# Designing a minibinder for FrcA

The target is the fructose import ATP-binding protein FrcA.

Target sequence: MSTFEATNPGAQGRAPGLAPDPTPGLAPEPTPVLAARNLVKRYGHVTALDGADFELLPGEILAVIGDNGAGKSSLIKVLSGAVRPDEGEMFLDGKQVNFRGPLDARAQGIETVYQDLAVAPAMTITENLFLGRELFRPGFFGQAFHLLDKRRMLAEANAHMASLKIGIRSMKQAVETLSGGQRQGVAVARSAAFARHVVIMDEPTAALGVKESNMVLELIGRVRDKGLPVILISHNMPHVFEIADRIHIQRLGRRVALVNRRDIDMNHAVAVMTGAATLQ

Starting binder sequence: SDKKENAEEFLRISSEFLDLLRKKKYAEAYKKFYDLEHLFKTIKTFNDDDDDEELEEIRREFKRVVRKLRR

The two are predicted to dock like this:
């Protein structure tokens, strides 16, 4: 049910654009937060995406896996607005979108966790969390001179980090003094603080040790549990199988499978990823 | 191309940011800086060539922008 209904091709995606009203008495089927149909992207003679479909449901962690050359990077570039597809359609909360660039995608609620967290390593955790979203003091002087409300920003940063159970000793600590896992936690927290629709996480546990990876995976789970859907790109199959709700398997520029994580084991997923097996 | 368009947008917004700083419009400048950070990270993350001269120009300009912000 879930996979087949979610994979209905774009041939019907525009005609009325919507499925009939749900049948009463059946479990509700969620509308995808982000969907794409028949994405095509070419770079000269190379077709990086060749009819790629995508869907992300509310409140889920969707892992995107695939071998090198499967089109994972190109898919994420398109979904994040970094490049425009040559063909195909994208939908955000069921409404068609055409991102003009990465800033447009972010303005519409698609946040990305980047590996290079700190723009200024000497900036504090609070300063990093509120960059571009700084709070100004109320009153005549605060408004007239755009004076920062550092106390309020610190209080909100503490509350946000506490809600995600991120154990930081001081929000006044400079980001450069943090461990790799702590820095990654701040990056996830920053993206989760103001995300409206989707958070994209590209290899968020790469370069971390076992303990720090586990902390980041738990944090990603808490982000999902607060209601934010997550797109997880990872080559670490144990991590994918630990936290993903569904798995999108990319191969030869298209989605060859979309399955509930519980319906596939790691060996089978690898076999589909390499083309040694197929799923419908 | 999308790479060229992103780089051009970055340089345009960088000029706007520096102008806003000169005019002491700090709230608007911070918002422009947030956009610059996002564009820079997107361009850097998806650049396939470490020797790309355009990327190095963007890196130099971003360092200049960061230095002005710390002031």
């Amino acid at each position: 049910m879930s996979t087949f209904e979610a994979t209905n091709p774009g041939a019907q995606g525009r005609a009325p654009g919507l499925a009939p009203d749900p049948t009463p008495g059946l479990a509700p089927e969620p509308t995808p937060v982000l969907a794409a149909r028949n994405l095509v992207k070419r770079y000269g003679h190379v077709t990086a995406l060749d009819g790629a479909d995508f869907e992300l449901l509310p409140g889920e962690i969707l892992a995107v896996i695939g071998d090198n050359g499967a089109g994972k990077s190109s898919l994420i570039k398109v979904l994040s607005g970094a490049v425009r597809p040559d063909e195909g359609e994208m939908f955000l909360d069921g409404k068609q979108v055409n991102f003009r660039g990465p800033l447009d995608a972010r303005a519409q609620g698609i946040e990305t966790v980047y590996q290079d967290l700190a723009v200024a390593p000497a900036m504090t955790i609070t300063e990093n969390l509120f960059l571009g979203r700084e709070l100004f003091r109320p009153g005549f002087f605060g408004q007239a001179f755009h004076l920062l409300d550092k106390r309020r920003m610190l209080a909100e940063a503490n509350a946000h980090m506490a809600s995600l159970k991120i154990g930081i000793r001081s929000m006044k600590q400079a980001v450069e003094t943090l461990s790799g896992g702590q820095r990654q936690g701040v990056a996830v927290a920053r993206s989760a603080a103001f995300a409206r629709h989707v958070v994209i996480m590209d290899e968020p546990t790469a370069a971390l040790g076992v303990k720090e990876s586990n902390m980041v995976l738990e944090l990603i789970g808490r982000v999902r549990d607060k209601g934010l859907p997550v797109i997880l790109i990872s080559h670490n199959m144990p991590h994918v199988f630990e936290i993903a709700d569904r798995i999108h398997i990319q191969r030869l520029g298209r989605r060859v499978a979309l399955v509930n994580r519980r319906d596939i084991d790691m060996n089978h997923a690898v076999a589909v990823m390499t083309g040694a097996a197929t799923l419908q | 191309s999308d790479k060229k368009e992103n780089a051009e947008e970055f340089l345009r917004i960088s000029s706007e940011f520096l102008d806003l700083l000169r005019k002491k419009k700090y709230a608007e400048a911070y918002k422009k800086f947030y956009d610059l950070e996002h564009l820079f990270k997107t361009i850097k993350t998806f650049n396939d060539d470490d020797d790309d001269e355009e990327l190095e120009e963007i890196r130099r300009e971003f360092k200049r922008v960061v230095r002005k912000l710390r002031r």

Structures and binding changes are computed, not measured, and reflect how a structure prediction model rates each variant's interface.

## Contacts across the binder

What does N6K/E9L/K44H do in round 1? In the binder's first helix, Asn6 hydrogen-bonds to the backbone of target Ala82 and rests on Pro102, while Glu9 grazes target Leu103. Lys44, in the second helix, forms a salt bridge with target Asp116.

Prediction: The variant binds far worse, and the starting design remains the running best. The model cannot place it reliably. Histidine, usually uncharged, would be a weaker partner for Asp116, but any of the mutations could be responsible.

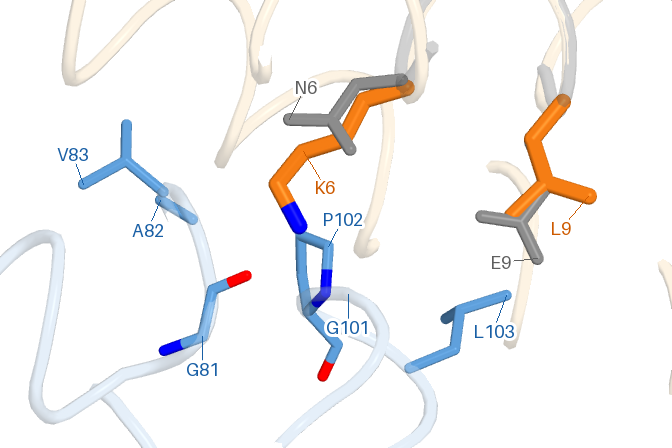
N6K and E9L near target Ala82, Pro102 and Leu103, with the variant overlaid on the earlier pose, old side chains in gray, new ones in orange and target residues in blue. Here and below, any dashes link polar atoms that lie close in one sampled model; the description keeps to bonds found in a majority of the models.

How does F33L/D48S/R70K fare in round 2? Binder Phe33, in the second helix, lies against target Val119 and Leu131. Asp48, in a loop, brushes target Lys77, and Arg70, in the third helix, has no lasting contact.

Prediction: The calculation strongly disfavors it, and no dependable pose emerges. Shrinking Phe33 may leave a hydrophobic patch poorly covered, though this round does not isolate that mutation.

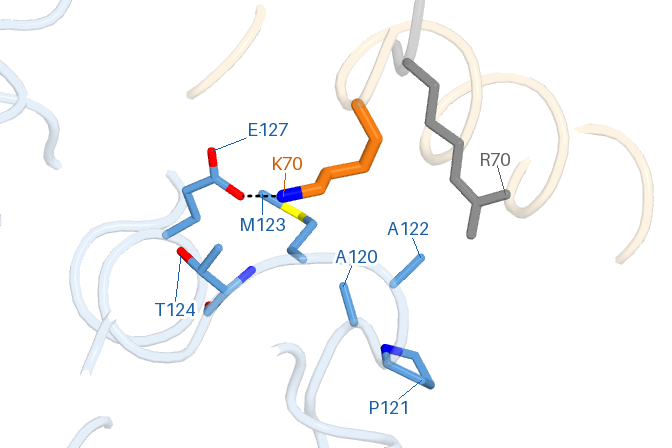
R70K beside target residues Ala120 to Thr124 and Glu127.

What follows from A27I/E37G/F46L in round 3? Binder Ala27 touches target Phe136 and His146. Glu37, also in the second helix, rests on target Val119 and forms a salt bridge with Arg190. The binder's loop residue Phe46 leans on target Lys77 and Ala82.

Prediction: The effect is strongly negative, and the binding pose is uncertain. Glycine removes the charge facing Arg190 and tends to loosen helices, a plausible cause, although the other mutations may contribute.

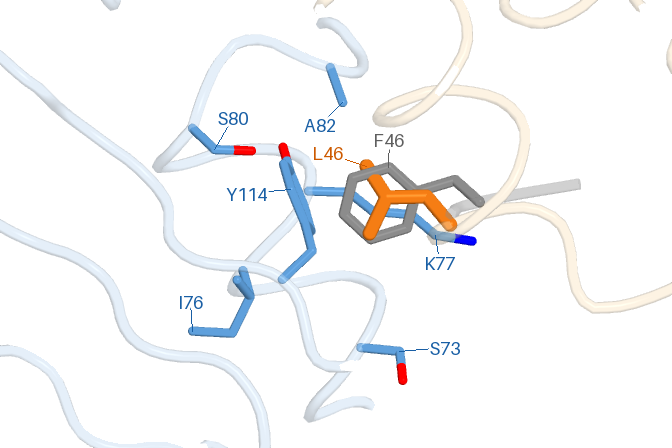
F46L near target Ile76, Lys77, Ala82 and Tyr114.

And E5H/Y30M/L69M in round 4? Binder Glu5 makes a salt bridge with target Arg84, Tyr30 lies on target Glu134, and Leu69 skims target Leu131.

Prediction: Affinity is about unchanged, so the mutations are not kept. His5 only grazes target Arg100, Met30 brushes Leu131, and Met69 makes no lasting contact. The lost contacts appear to be dispensable.

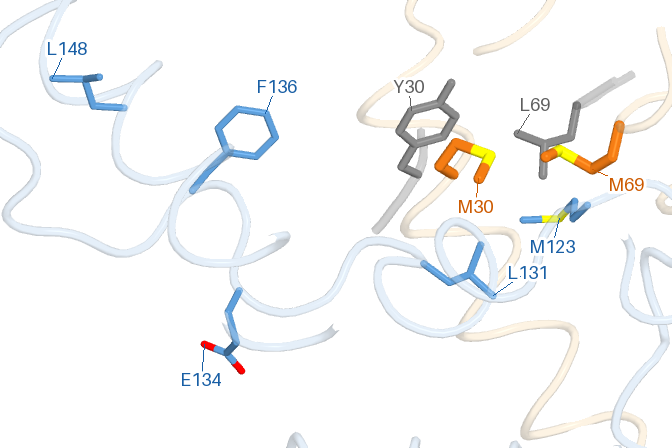
Y30M and L69M near target Met123, Leu131, Glu134 and Phe136.

## The middle of the second helix

What happens in round 5 with E37W alone, replacing the glutamate that meets target Val119 and Arg190?

Prediction: The binder is inferior by the score, with no reliable pose. Tryptophan offers more surface but cannot form a salt bridge, which suggests that this site values charge over bulk.

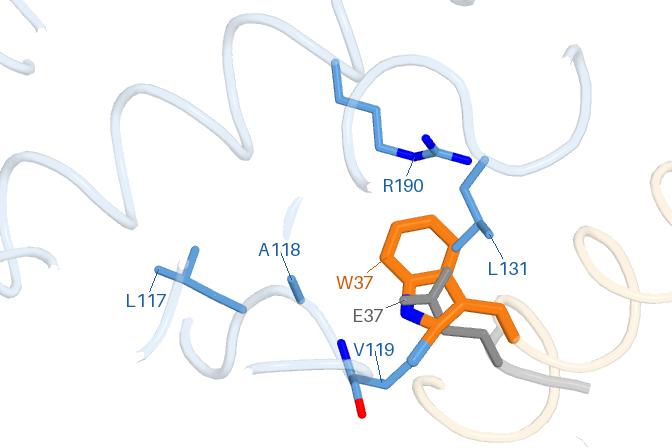
E37W among target Leu117, Ala118, Val119, Leu131 and Arg190.

What about H38M in round 6? Binder His38 sits against target Pro102, Leu103 and Arg106, and hydrogen-bonds to the Pro102 backbone.

Prediction: Binding stays much the same, and the starting design stands. Methionine packs against the same residues without the hydrogen bond, while binder Tyr34 gains a bond to target Glu111. Either the histidine's bond matters little or small shifts elsewhere offset its loss.

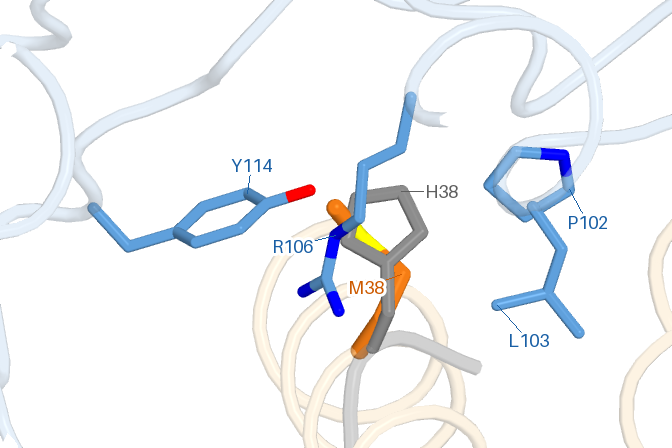
H38M beside target Pro102, Leu103, Arg106 and Tyr114.

How does H38Y compare in round 7, replacing that same histidine on target Pro102, Leu103 and Arg106?

Prediction: It is expected to enhance affinity greatly, and becomes the running best. Tyrosine keeps the packing, extends it to target Tyr114 and hydrogen-bonds to the backbone of Thr112. Nearby, binder Tyr34 bonds to target Glu111, and binder Glu37 to the Val119 backbone. Since methionine's packing brought no gain, the likely advantage is a ring that fills the site while carrying a hydroxyl to the target's strand.

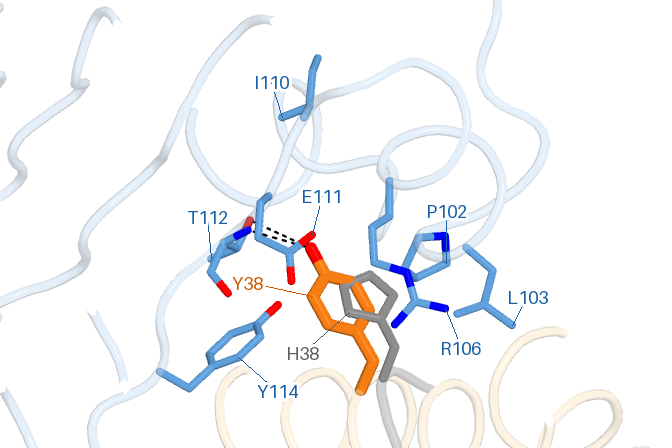
H38Y among target Pro102, Leu103, Arg106, Glu111, Thr112 and Tyr114.

## The third helix

Does E53P matter in round 8? Binder Glu53 lies early in the third helix and has no regular contact with the target.

Prediction: The effect is neutral, and the mutation is dropped. Proline also stays clear of the target. It often disrupts helices, but is probably tolerated this near the start of one.

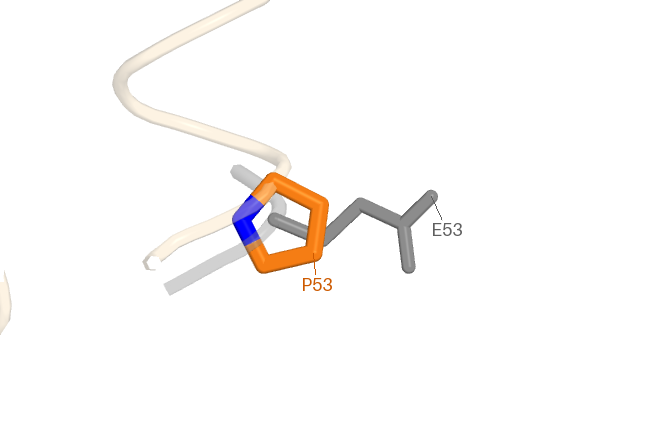
E53P, with no target residue close enough to draw.

What does R70K do by itself in round 9? In the running best, binder Arg70 lightly touches target Ala120, Pro121 and Ala122.

Prediction: The score hardly moves, and arginine stays. Lysine keeps the charge and grazes only Ala120. Binder Tyr38 loses its packing on target Tyr114, so that contact seems optional. The result also casts suspicion on the other mutations of round 2, though the background differs.

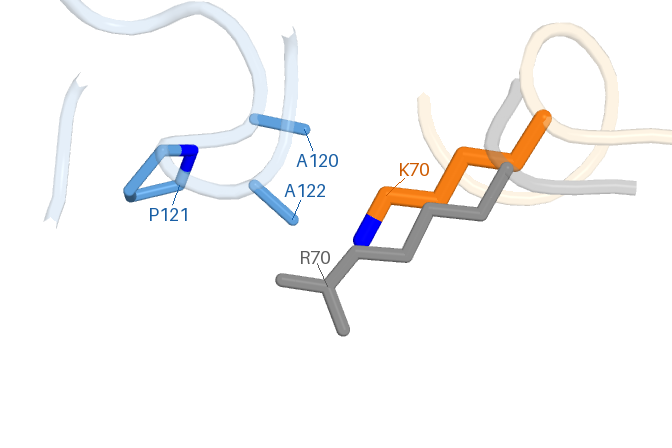
R70K next to target Ala120, Pro121 and Ala122.

## The second helix and its flanks

What comes of N6H/Y34R/F62Y in round 10? Binder Asn6 still meets target Ala82 and Pro102. Tyr34 hydrogen-bonds to target Glu111 and packs among Arg106, Leu131, Gly132, Arg190 and Phe194. Binder Phe62, in the third helix, rests on target Ala118.

Prediction: The variant binds better and takes over as the running best, with all its mutations. His6 preserves the asparagine's contacts, and Tyr62 only brushes Ala118. Arg34 keeps most of the packing, adds a backbone hydrogen bond to Arg106 and forms a salt bridge with Glu111. That pairing may outweigh repulsion from Arg106 and Arg190, but no mutation here can be credited separately.

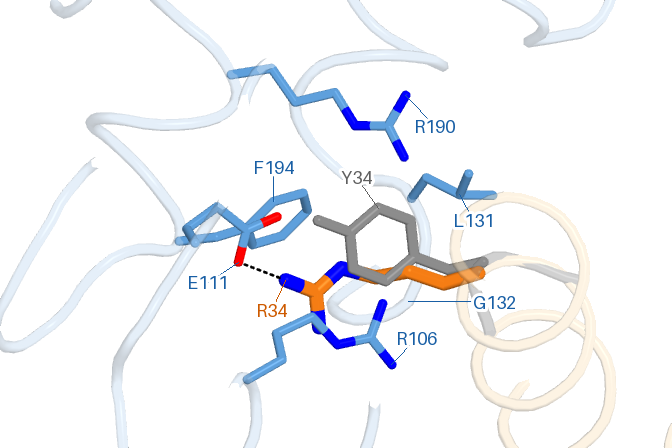
Y34R among target Arg106, Glu111, Leu131, Gly132, Arg190 and Phe194.

Where does E37Q/Y38M/Y62F lead in round 11? Binder Glu37 pairs with target Arg190, Tyr38 hydrogen-bonds to both the backbone and side chain of target Thr112, and Tyr62 skims target Ala118.

Prediction: It is expected to reduce affinity sharply. Gln37 retains only a hydrogen bond to Arg190, Met38 packs without bonding to Thr112, and Phe62 loses steady contact. Binder Thr42 also gives up its bond to target Tyr114. The weakened polar links at 37 and 38 are the likeliest causes.

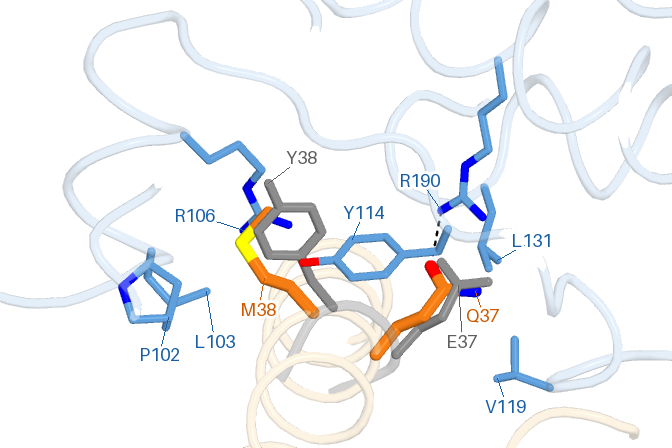
Y38M and E37Q near target Pro102, Leu103, Arg106, Val119 and Arg190.

How does the calculation treat E37Y/Y38F/F40M in round 12? Binder Glu37 and Tyr38 engage target Arg190 and Thr112, respectively, while Phe40 makes no persistent contact.

Prediction: The variant is heavily disfavored and cannot be positioned with confidence. Tyr37 lacks the negative charge and Phe38 lacks the hydroxyl. Both losses probably hurt, but their shares cannot be separated.

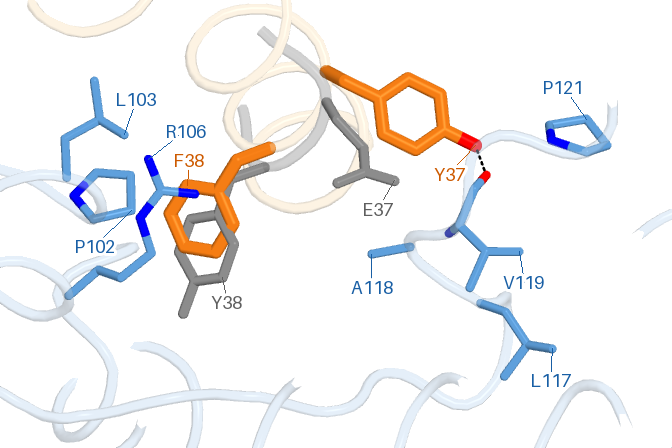
Y38F and E37Y near target Pro102, Leu103, Arg106 and Val119.

What does E37A alone do in round 13, trimming the side chain that touches target Val119 and Arg190?

Prediction: The binder is far inferior by the score. Ala37 makes no steady contact, and binder Arg34 loses its hold on target Arg106 and Leu131. Alanine suits helices, so the cost probably comes from the missing glutamate's interactions, which may also help seat its neighbors.

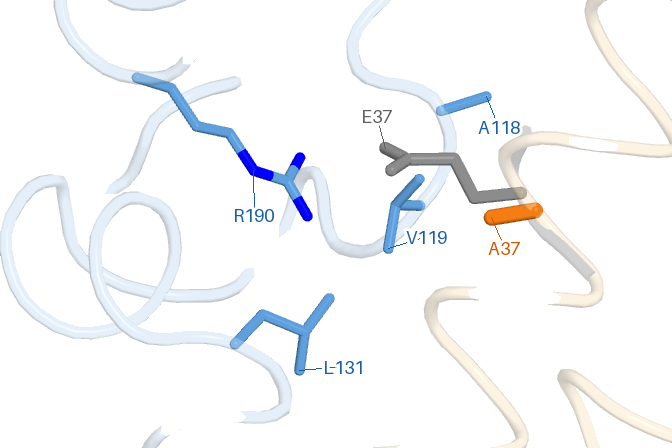
E37A beside target Ala118, Val119, Leu131 and Arg190.

What about E5R in round 14, reversing the charge of the binder residue that pairs with target Arg84?

Prediction: Binding is essentially unchanged, and Glu5 is retained. Arg5 packs against Arg84 despite their like charges and hydrogen-bonds to the backbone of target Arg100. New contacts may compensate, but together with round 4 this suggests that the salt bridge contributes little.

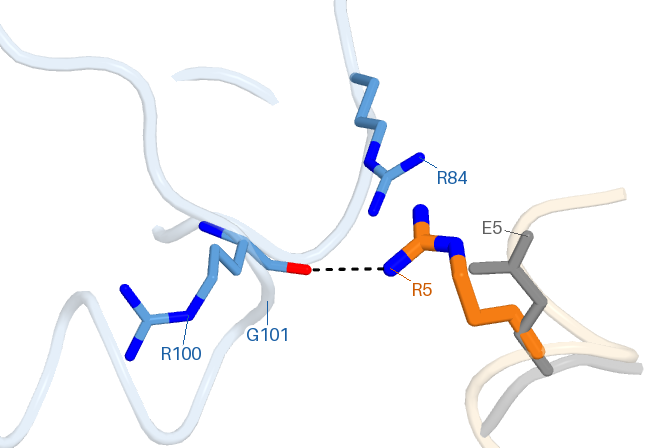
E5R near target Arg84, Arg100 and Gly101.

How does E9G/R34M/Y62E fare in round 15? Binder Glu9 and Tyr62 only graze target Leu103 and Ala118, respectively. Arg34 pairs with target Glu111 and packs on Arg106, Leu131, Gly132 and Phe194.

Prediction: The effect is strongly negative, with no trustworthy pose. Methionine cannot bond to Glu111 as arginine does, but glycine in the first helix or the new charge at 62 could also be responsible.

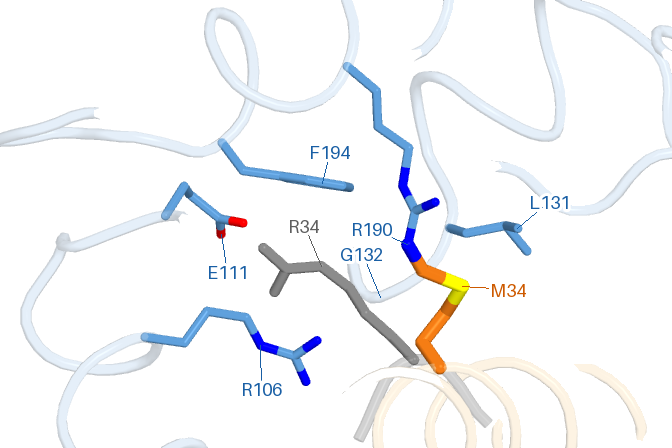
R34M among target Arg106, Glu111, Leu131, Gly132, Arg190 and Phe194.

What results from H6R/F33Y/E37W in round 16? Binder His6 meets target Ala82 and Pro102, Phe33 lies on target Leu131, and Glu37 engages target Val119 and Arg190.

Prediction: The variant binds much worse and is set aside. Arg6 bonds to the backbone of target Arg100 but approaches the like-charged Arg84. Tyr33 and Trp37 both cover target Val119 and Leu131, and Trp37 lies against Arg190 without a salt bridge. Binder Tyr38 loses its bond to the Thr112 side chain. As in round 5, bulk seems unable to replace the glutamate, though the other mutations may add to the loss.

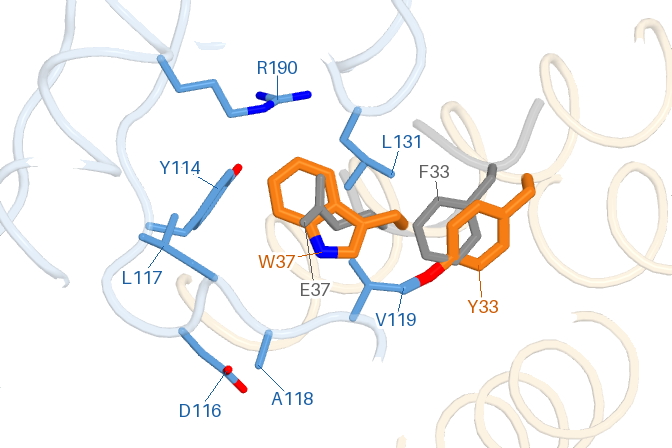
E37W and F33Y near target Ala118, Val119, Leu131 and Arg190.

## The whole interface

The best design overall comes from round 10 and carries N6H/Y34R/H38Y/F62Y. It has a confidently modelled interface and is predicted to bind far better than the start.

Final binder sequence: SDKKEHAEEFLRISSEFLDLLRKKKYAEAYKKFRDLEYLFKTIKTFNDDDDDEELEEIRREYKRVVRKLRR

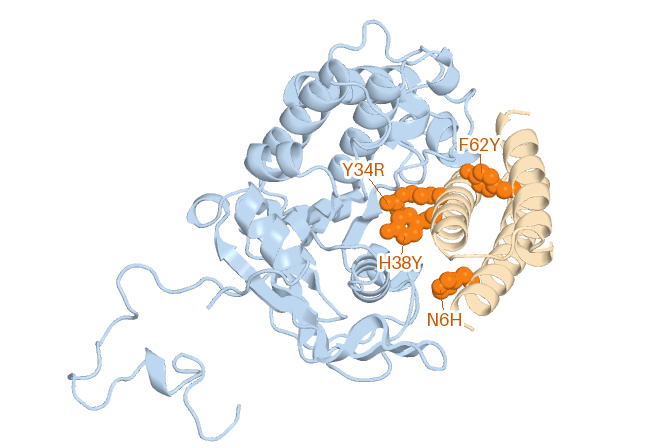
The final complex, with the target in pale blue, the binder in pale orange and side chains that differ from the start as orange spheres.

The predictions favor an interface carried by the binder's second helix. The clearest preferences are a glutamate at 37, paired with target Arg190, and a tyrosine at 38, packed on target Pro102, Leu103 and Arg106 and hydrogen-bonded to Thr112. Position 34 appears to suit a long side chain that packs near target Leu131 and Phe194 and bonds to Glu111, although arginine's benefit was never isolated.

Around these, the favored design keeps Phe33 on target Leu131, Asp35 paired with target Arg106, Thr42 bonded to target Tyr114, Lys44 paired with target Asp116, and Phe46 on target Ala82 and Val83. None of these was tested alone. Binder positions 5, 30, 53, 69 and 70 tolerated the substitutions in the neutral rounds.

The calculations argue against removing the negative charge at 37, since every variant that did so scored worse, and against giving up the tyrosine at 38. They favor packing that comes with a well-placed charge or hydrogen bond over added bulk alone.